User: An arginine on a helix of bacterial small ribosomal subunit protein bS20 meets two heavy-chain loops of an antibody Fv. What else forms the site?

Target: MPIIKSAIKRVRVEARRQKRNTITKNRYKELVKEFTALIGNGKTDEAAKLFPIVQKSLDMAVKKNLLHKNNVARKKSSLAKMLGNKPAANTETKPAAKKAPAKKEA

Starting Fv: VH: QVQLVQSGAELKKPGSSVKVSCKASGYTLTDSYINWVKQAPGQGLEWIGRILFVASSAHYNQDFKDKATLTVDKSTNTAYMELSSLRSEDTAVYYCARDWYNDYNDWGQGTLVTVSS VL: DIQMTQSPSTLSASVGDRVTITCKASENVDYFLSWYQQKPGKAPKLLIYGIDDLETGVPSRFSGSGSGTDFTLTISSLQPDDFATYYCGQEYKLPVTFGQGTKVEVK

Computed backbone of the complex, before any changes:
Amino acid sequence: MPIIKSAIKRVRVEARRQKRNTITKNRYKELVKEFTALIGNGKTDEAAKLFPIVQKSLDMAVKKNLLHKNNVARKKSSLAKMLGNKPAANTETKPAAKKAPAKKEA
Amino acid sequence: QVQLVQSGAELKKPGSSVKVSCKASGYTLTDSYINWVKQAPGQGLEWIGRILFVASSAHYNQDFKDKATLTVDKSTNTAYMELSSLRSEDTAVYYCARDWYNDYNDWGQGTLVTVSS
Amino acid sequence: DIQMTQSPSTLSASVGDRVTITCKASENVDYFLSWYQQKPGKAPKLLIYGIDDLETGVPSRFSGSGSGTDFTLTISSLQPDDFATYYCGQEYKLPVTFGQGTKVEVK
């Protein structure tokens, strides 16, 4: 029965990988949706504050091989143009070093 | 440890309003959603809404869109929920809860709001 | 809105029993299903997220399983600390919704 046990392990690994990919994809899609809604409502300052977080979520998707880096670069450029085409102040910026809470360390 | 600390219990008359605070200690809430949940006496959990802290972008359960207003104060790392036009059915324990990426991970201790004449 | 239905509503059990609680969603919630424990006078506490991942510090006697619309929380050997009310919740679509709760009480 060794083949059956190996097949069961492969199914578990693939299910766990699919779950992690789904969670990562949901995160960046949700943040992109928030950003584009802020821009569409004229809340450019708030969108500018969110933008570094959107970029980080897209970069995580590249790290997990869910998106290609060239596609993310184009997406970031497209999102950045949304801020520039609505010339509300300008905030840019990236947060210098954000201390995101870790579940455990918190 | 990270904790969400809520303001104390409130006794209110019908028709008044109340503002419940939820302050994080040990972390900045920047990229978090803060969710608000109602639990009436002896009842289950009912989601009121959530706010993305960095963007002040709030989303509401339709049942609460005329009852609750969610705000944040970034300078004090605090989220707020205001309940307006209080009625006896608004008597409940109200929780704030943070999620980061997906699941509710940290909960405040709860705030009892009692509405009675 | 996605409706979450738990069964049973109340469950009487003894220490050492295997306890199983089910949660059914009215539509597919993907992996966005969590389980919470609540004791009287206390806030809910996350036990399991993503269907089957234990939150840090949760004893290994707790496990989650299921997919799509049908989910199960299992306590393999009930301990005195486990008498509480349990909720499932979904975050796949807004509004976030919870099951009505399952009270696990001393037999």

Advisor: The heavy chain covers target Arg27, Glu30, Glu34, Lys49, Leu50 and Ile53, while the light chain meets Lys19, Thr22, Ile23 and Asn26. All structures and binding outcomes here are computed, not measured. Numbering is sequential along each chain, and residues without a chain label are the target's.

User: The first step is light-chain Asp53Ile, removing a salt bridge to Lys19. Weaker or stronger than the start?

Advisor: Much weaker, most likely. Isoleucine rests against Arg16, the pose shifts, and Lys19 also loses its hydrogen bond to the light-chain Gly50 backbone. The acid probably anchors that lysine. The start remains the reference, the best design so far, on which each step builds.

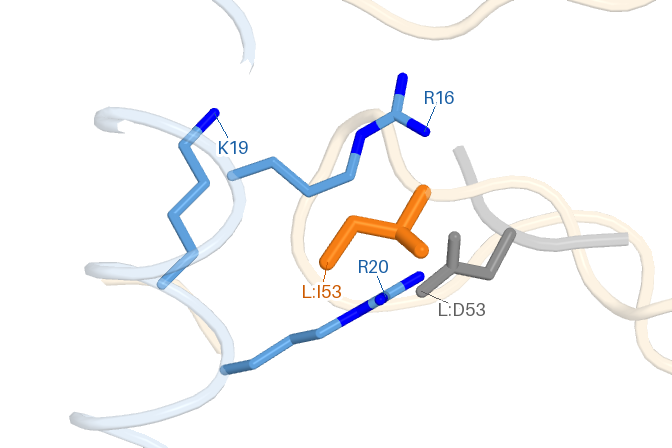
Light-chain Asp53Ile near Arg16, Lys19 and Arg20, with the old side chain gray, the new orange and target residues blue. These views use one predicted model apiece and draw its polar contacts as dashes; only those that persist from model to model count as bonds in the text.

User: Evaluate heavy-chain Tyr33Leu + Tyr101Asn + light-chain Thr56Ile. The first tyrosine contacts Glu30 and Glu34, the second Arg27, and the threonine nothing consistently.

Advisor: Predicted affinity falls sharply. No reliable pose emerges, so contacts cannot explain it, though losing two interface rings plausibly hurts.

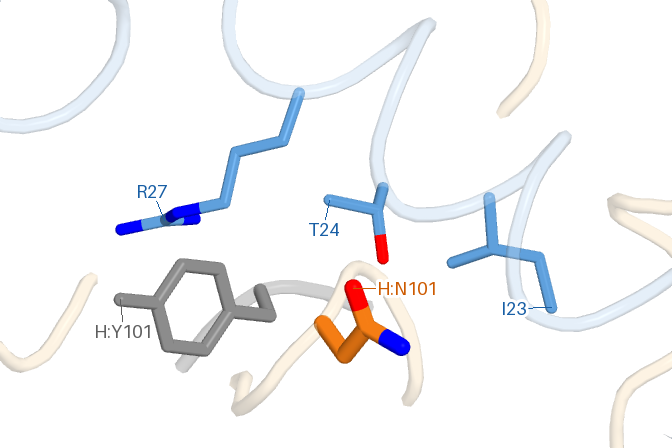
Heavy-chain Tyr101Asn with Ile23, Thr24 and Arg27.

User: How does heavy-chain Arg50His + Leu52Asn + light-chain Phe32Ser compare? Arginine pairs with Glu30, leucine touches Glu34 and Leu50, and phenylalanine covers Thr22, Ile23 and Asn26.

Advisor: It is predicted to bind far worse. Its placement is uncertain, but trading a charge and two hydrophobic side chains for polar groups may loosen both chains' hold.

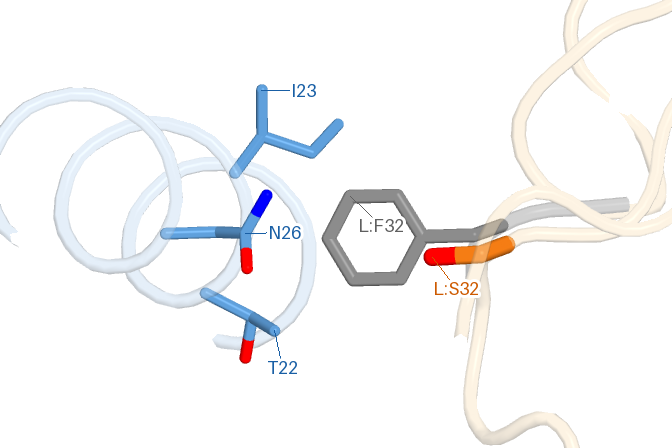
Light-chain Phe32Ser, overlaid on the earlier pose, with Thr22, Ile23 and Asn26.

User: Is heavy-chain Asp31Glu + light-chain Glu55Gln weaker or stronger? The aspartate touches Ile53 and has a backbone hydrogen bond with Arg27; the light-chain glutamate has no steady partner.

Advisor: Stronger, most likely, and it becomes the reference. Heavy-chain Glu31 keeps both contacts and adds a salt bridge to Lys56. Its longer reach may explain the gain, although neither mutation is tested alone.

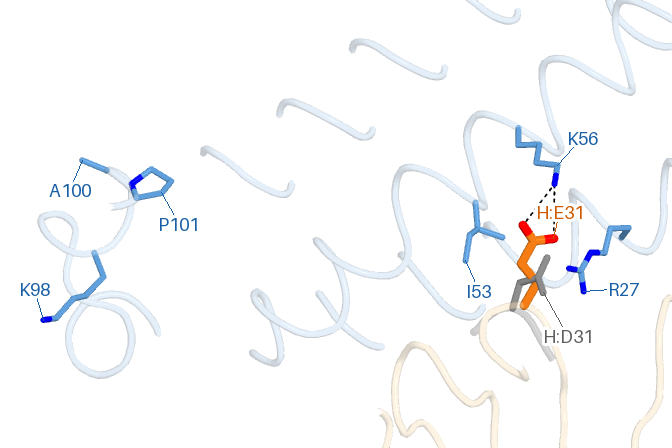
Heavy-chain Asp31Glu with Arg27, Ile53 and Lys56.

User: Evaluate heavy-chain Trp100Glu + light-chain Tyr31Trp. The original tryptophan lacks steady contacts; the tyrosine lies against Lys19 and Thr22.

Advisor: Computed affinity drops steeply. There is no dependable pose to show whether the new charge or the larger ring is responsible.

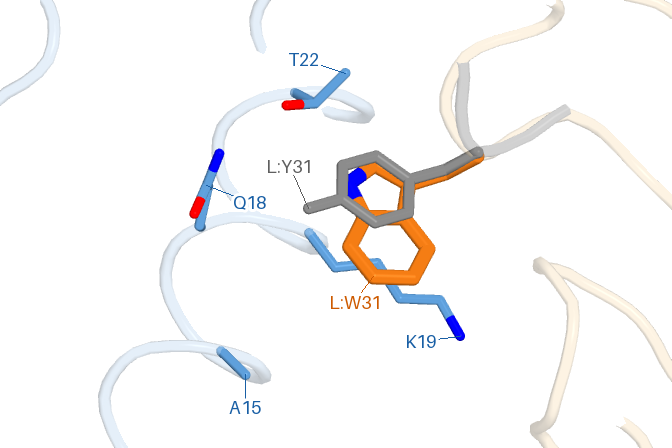
Light-chain Tyr31Trp, overlaid on the earlier pose, with Ala15, Gln18, Lys19 and Thr22.

User: How does binding compare after heavy-chain Tyr104Phe, at a position without steady target contact?

Advisor: It is expected to be comparable, so the reference stays. Phenylalanine also finds no partner, suggesting the hydroxyl matters little. A shifted pose pairs heavy-chain Glu31 with Arg27, without evident benefit.

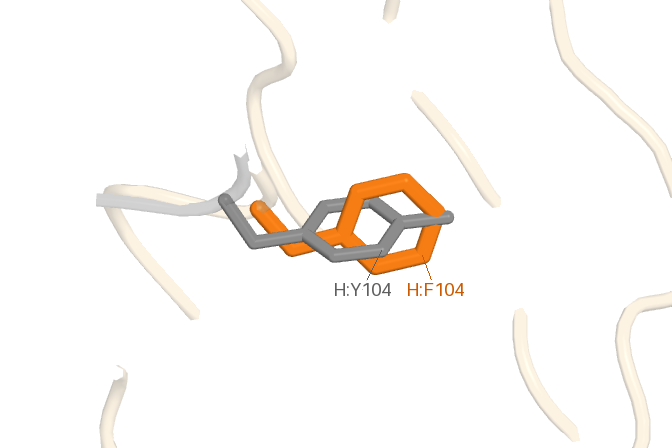
Heavy-chain Tyr104Phe, with no target residue close enough to draw.

User: Light-chain Asp52Leu gives up a salt bridge to Lys19. Weaker or stronger?

Advisor: Stronger, by prediction, making this the reference. Leucine only grazes Lys19, but the pose shifts: heavy-chain Trp100 settles against Leu31 and Ile53, and heavy-chain Tyr101 gains a backbone hydrogen bond with Arg27. That apparently outweighs the loss of heavy-chain Glu31's bond to Arg27 and heavy-chain Tyr33's contacts with Glu30 and Glu34.

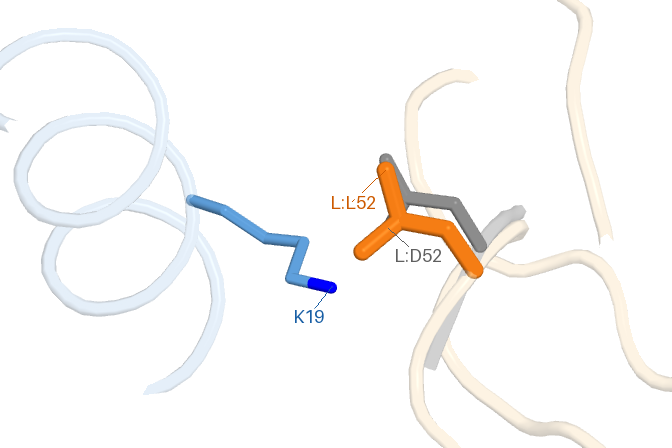
Light-chain Asp52Leu beside Lys19.

User: Evaluate heavy-chain Asn102Gly. The asparagine just brushes Ile23.

Advisor: Predicted affinity decreases greatly. Glycine holds no contact, and the newly gained heavy-chain Trp100 packing and heavy-chain Tyr101 backbone bond disappear. Added flexibility may unsettle the loop.

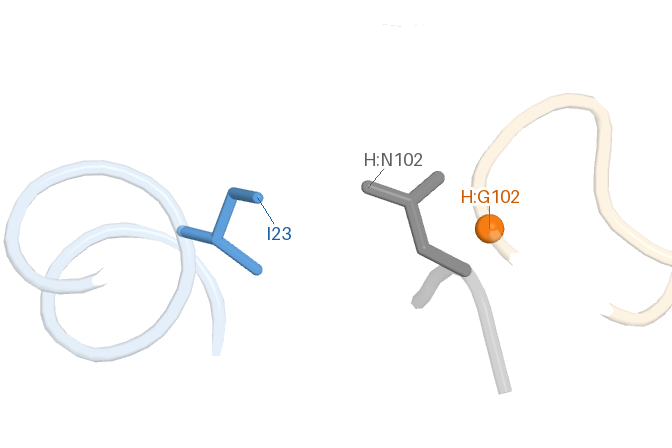
Heavy-chain Asn102Gly beside Ile23.

User: How does heavy-chain Thr30Phe + Val54Gln compare? Threonine skims Ile53; valine nestles against Lys49, Leu50 and Ile53.

Advisor: Modelled binding is far worse. No trustworthy pose results; polar glutamine may suit that hydrophobic patch poorly, or phenylalanine may crowd it.

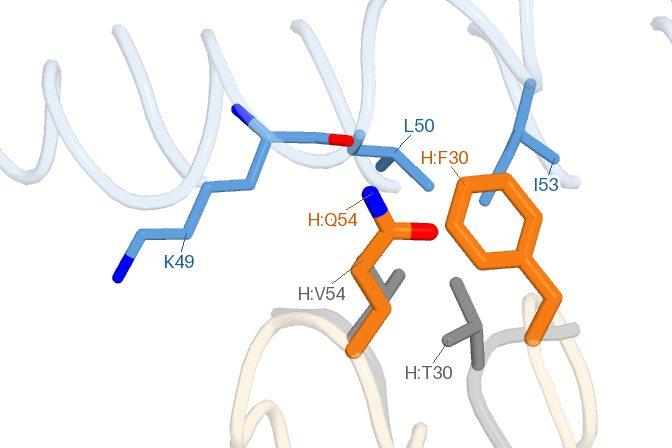
Heavy-chain Thr30Phe + Val54Gln, overlaid on the earlier pose, with Lys49, Leu50 and Ile53.

User: Light-chain Tyr31Pro replaces the aromatic ring against Lys19 and Thr22. Weaker or stronger?

Advisor: Weaker, most likely. Proline keeps those partners and adds Ile23, but the binder shifts and heavy-chain Trp100 leaves Leu31 and Ile53. The local gain seemingly costs better packing elsewhere.

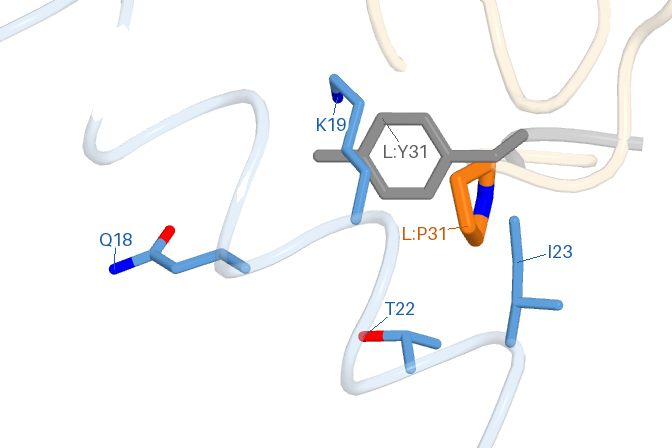
Light-chain Tyr31Pro with Gln18, Lys19, Thr22 and Ile23.

User: Evaluate heavy-chain Tyr101Thr + light-chain Tyr31Val + Phe32Thr. The heavy-chain tyrosine contacts Arg27, Glu30 and Leu31; the light-chain rings span Lys19, Thr22 and Asn26.

Advisor: Expected affinity falls sharply. Valine retains Lys19 and Thr22, but both threonines scarcely reach the target. Heavy-chain Trp100 loses its packing, and heavy-chain Asp103 its salt bridge to Arg27. The smaller side chains probably underfill the interface.

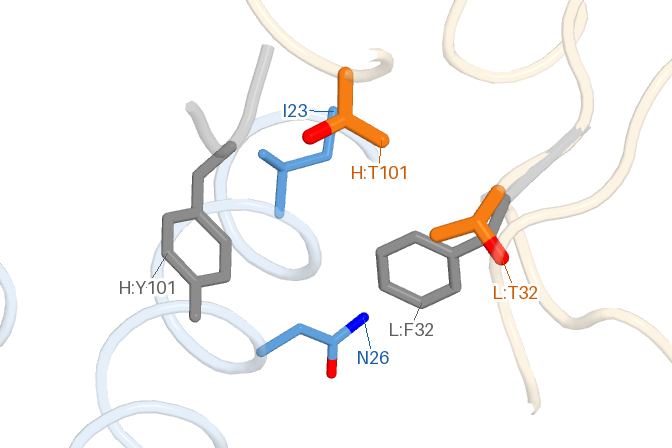
Heavy-chain Tyr101Thr + light-chain Phe32Thr with Ile23 and Asn26, the old binder overlaid on the new pose.

User: How does heavy-chain Tyr101Trp + light-chain Asp30Lys + Leu52Asp compare? The tyrosine contacts Arg27, Glu30 and Leu31, while aspartate grazes Thr22 and leucine Lys19.

Advisor: It is predicted to bind better and becomes the reference. Tryptophan spans Ile23, Arg27, Glu30 and Leu31 and hydrogen-bonds to Asn26. Light-chain Asp52 regains its Lys19 salt bridge, heavy-chain Tyr33 bonds to Glu34 again, and the lysine has no steady partner. The broader ring and restored charge could both contribute.

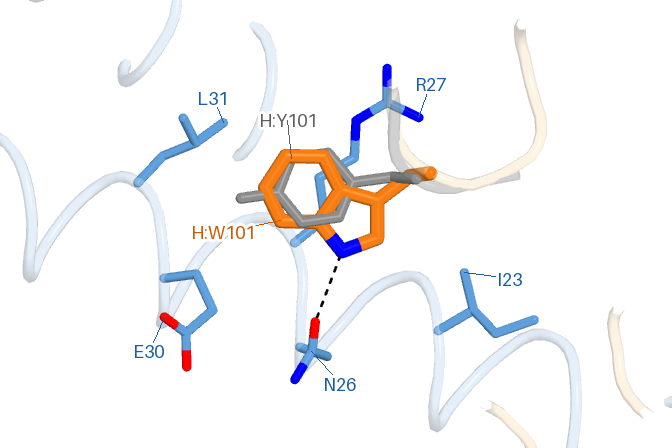
Heavy-chain Tyr101Trp with Ile23, Asn26, Arg27, Glu30 and Leu31.

User: Is heavy-chain Val54Ile + light-chain Phe32Trp + Asp53Ile weaker or stronger? Valine touches Lys49, Leu50 and Ile53, phenylalanine meets Ile23 and Asn26, and aspartate bridges Arg16 and Lys19.

Advisor: Weaker, most likely. Tryptophan adds Thr22, Lys104 and Glu105, but heavy-chain Ile54 misses Leu50 and light-chain Ile53 cannot form salt bridges. Losing that acid is a plausible cause, as in the first step.

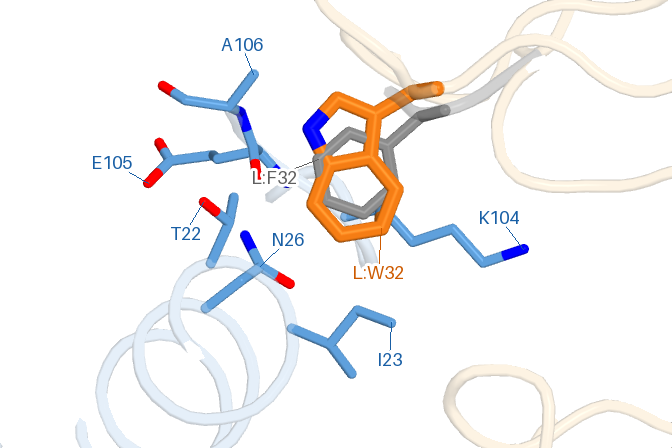
Light-chain Phe32Trp with Thr22, Ile23, Asn26, Lys104 and Glu105, the old binder overlaid on the new pose.

User: Evaluate heavy-chain Trp101Arg, replacing the ring that stretches from Ile23 to Leu31.

Advisor: Predicted affinity decreases. Arginine finds no lasting contact, and neighboring heavy-chain Trp100 and Asp103 lose theirs. A flexible positive side chain probably fits poorly beside Arg27.

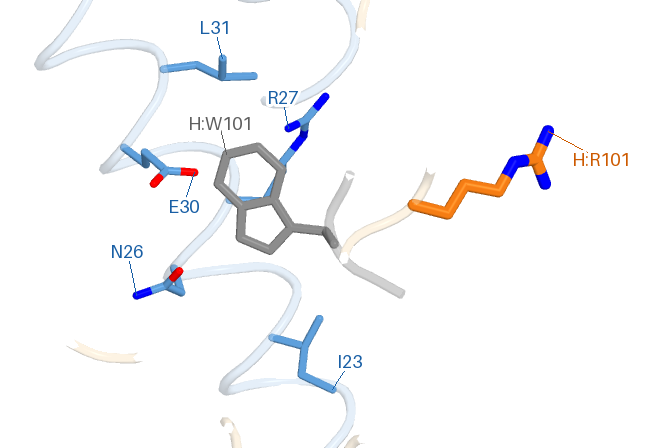
Heavy-chain Trp101Arg with Ile23, Asn26, Arg27, Glu30 and Leu31.

User: How does heavy-chain Glu31Asp + Trp101Gly + light-chain Glu91Asp compare? It replaces that same ring, the heavy-chain glutamate touching Ile53 and Lys56, and a light-chain glutamate without steady contacts.

Advisor: Computed binding is far worse. The shorter heavy-chain acid keeps Ile53 but loses Lys56, glycine grazes Lys103, and light-chain Asp91 brushes Ala102 and Lys103. Heavy-chain Trp100 and Asp103 disengage again, suggesting the missing ring supports their loop.

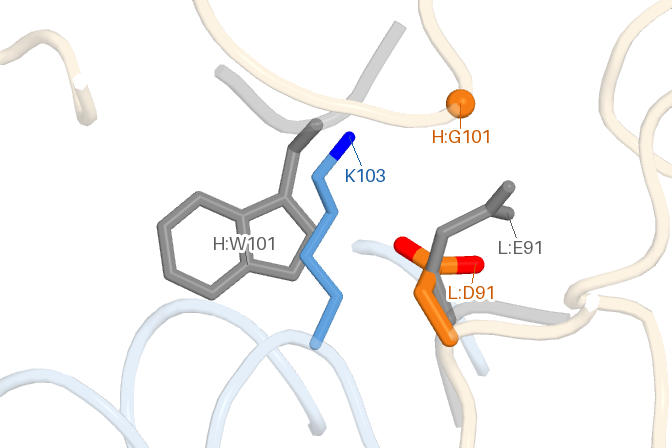
Heavy-chain Trp101Gly + light-chain Glu91Asp with Lys103, the old binder overlaid on the new pose.

User: Is heavy-chain Leu52Ile + Trp101Arg + light-chain Gln55Glu weaker or stronger? Leucine touches Glu34 and Leu50, tryptophan covers the surface around Arg27, and glutamine has no steady partner.

Advisor: Much weaker, most likely. Isoleucine loses Leu50, arginine hardly meets Arg27, and heavy-chain Trp100 lets go. The drop exceeds that for arginine alone, perhaps because isoleucine's branching fits less well, though the light-chain mutation could contribute.

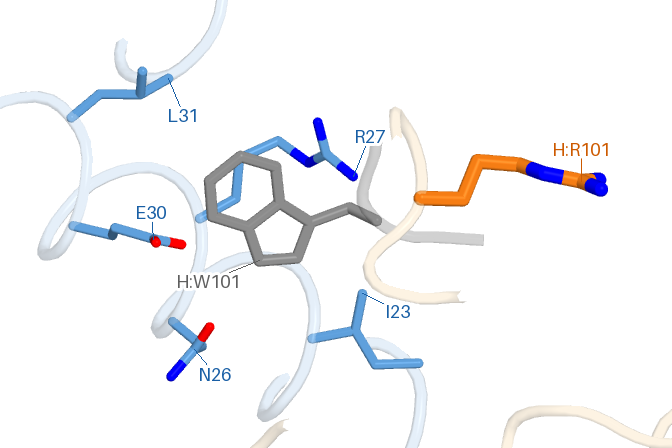
Heavy-chain Trp101Arg in this combination, with Ile23, Asn26, Arg27, Glu30 and Leu31.

User: Which design is best overall, and what does this target want?

Advisor: The best carries heavy-chain Asp31Glu + Tyr101Trp + light-chain Asp30Lys + Glu55Gln. It is predicted to bind far better than the start, with a confidently modelled interface.

Final Fv: VH: QVQLVQSGAELKKPGSSVKVSCKASGYTLTESYINWVKQAPGQGLEWIGRILFVASSAHYNQDFKDKATLTVDKSTNTAYMELSSLRSEDTAVYYCARDWWNDYNDWGQGTLVTVSS VL: DIQMTQSPSTLSASVGDRVTITCKASENVKYFLSWYQQKPGKAPKLLIYGIDDLQTGVPSRFSGSGSGTDFTLTISSLQPDDFATYYCGQEYKLPVTFGQGTKVEVK

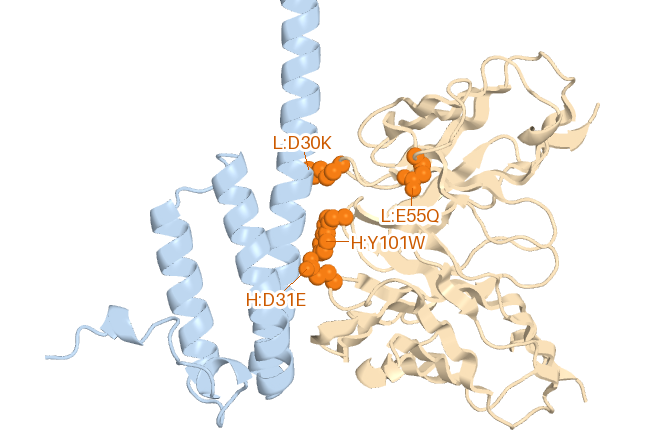
The final complex, with the target pale blue, the binder pale orange and side chains differing from the start as orange spheres.

The predictions favor large aromatics at the center: heavy-chain Trp101 across the helix around Arg27, and heavy-chain Trp100 against Leu31 and Ile53. On either side, they favor hydrophobic heavy-chain Leu52 and Val54 near Leu50, and the rings of light-chain Tyr31 and Phe32 from Lys19 to Asn26.

Acids suit the target's positive charges: heavy-chain Glu31 for Lys56, heavy-chain Asp103 for Arg27, and light-chain Asp53 for Arg16 and Lys19. Light-chain position 52 is more tolerant, with both leucine and aspartate appearing in improved designs.

Single mutations argue against light-chain Ile53 or Pro31 and heavy-chain Arg101 or Gly102. Combined mutations argue, less directly, against shrinking the interface rings or making the hydrophobic contacts polar.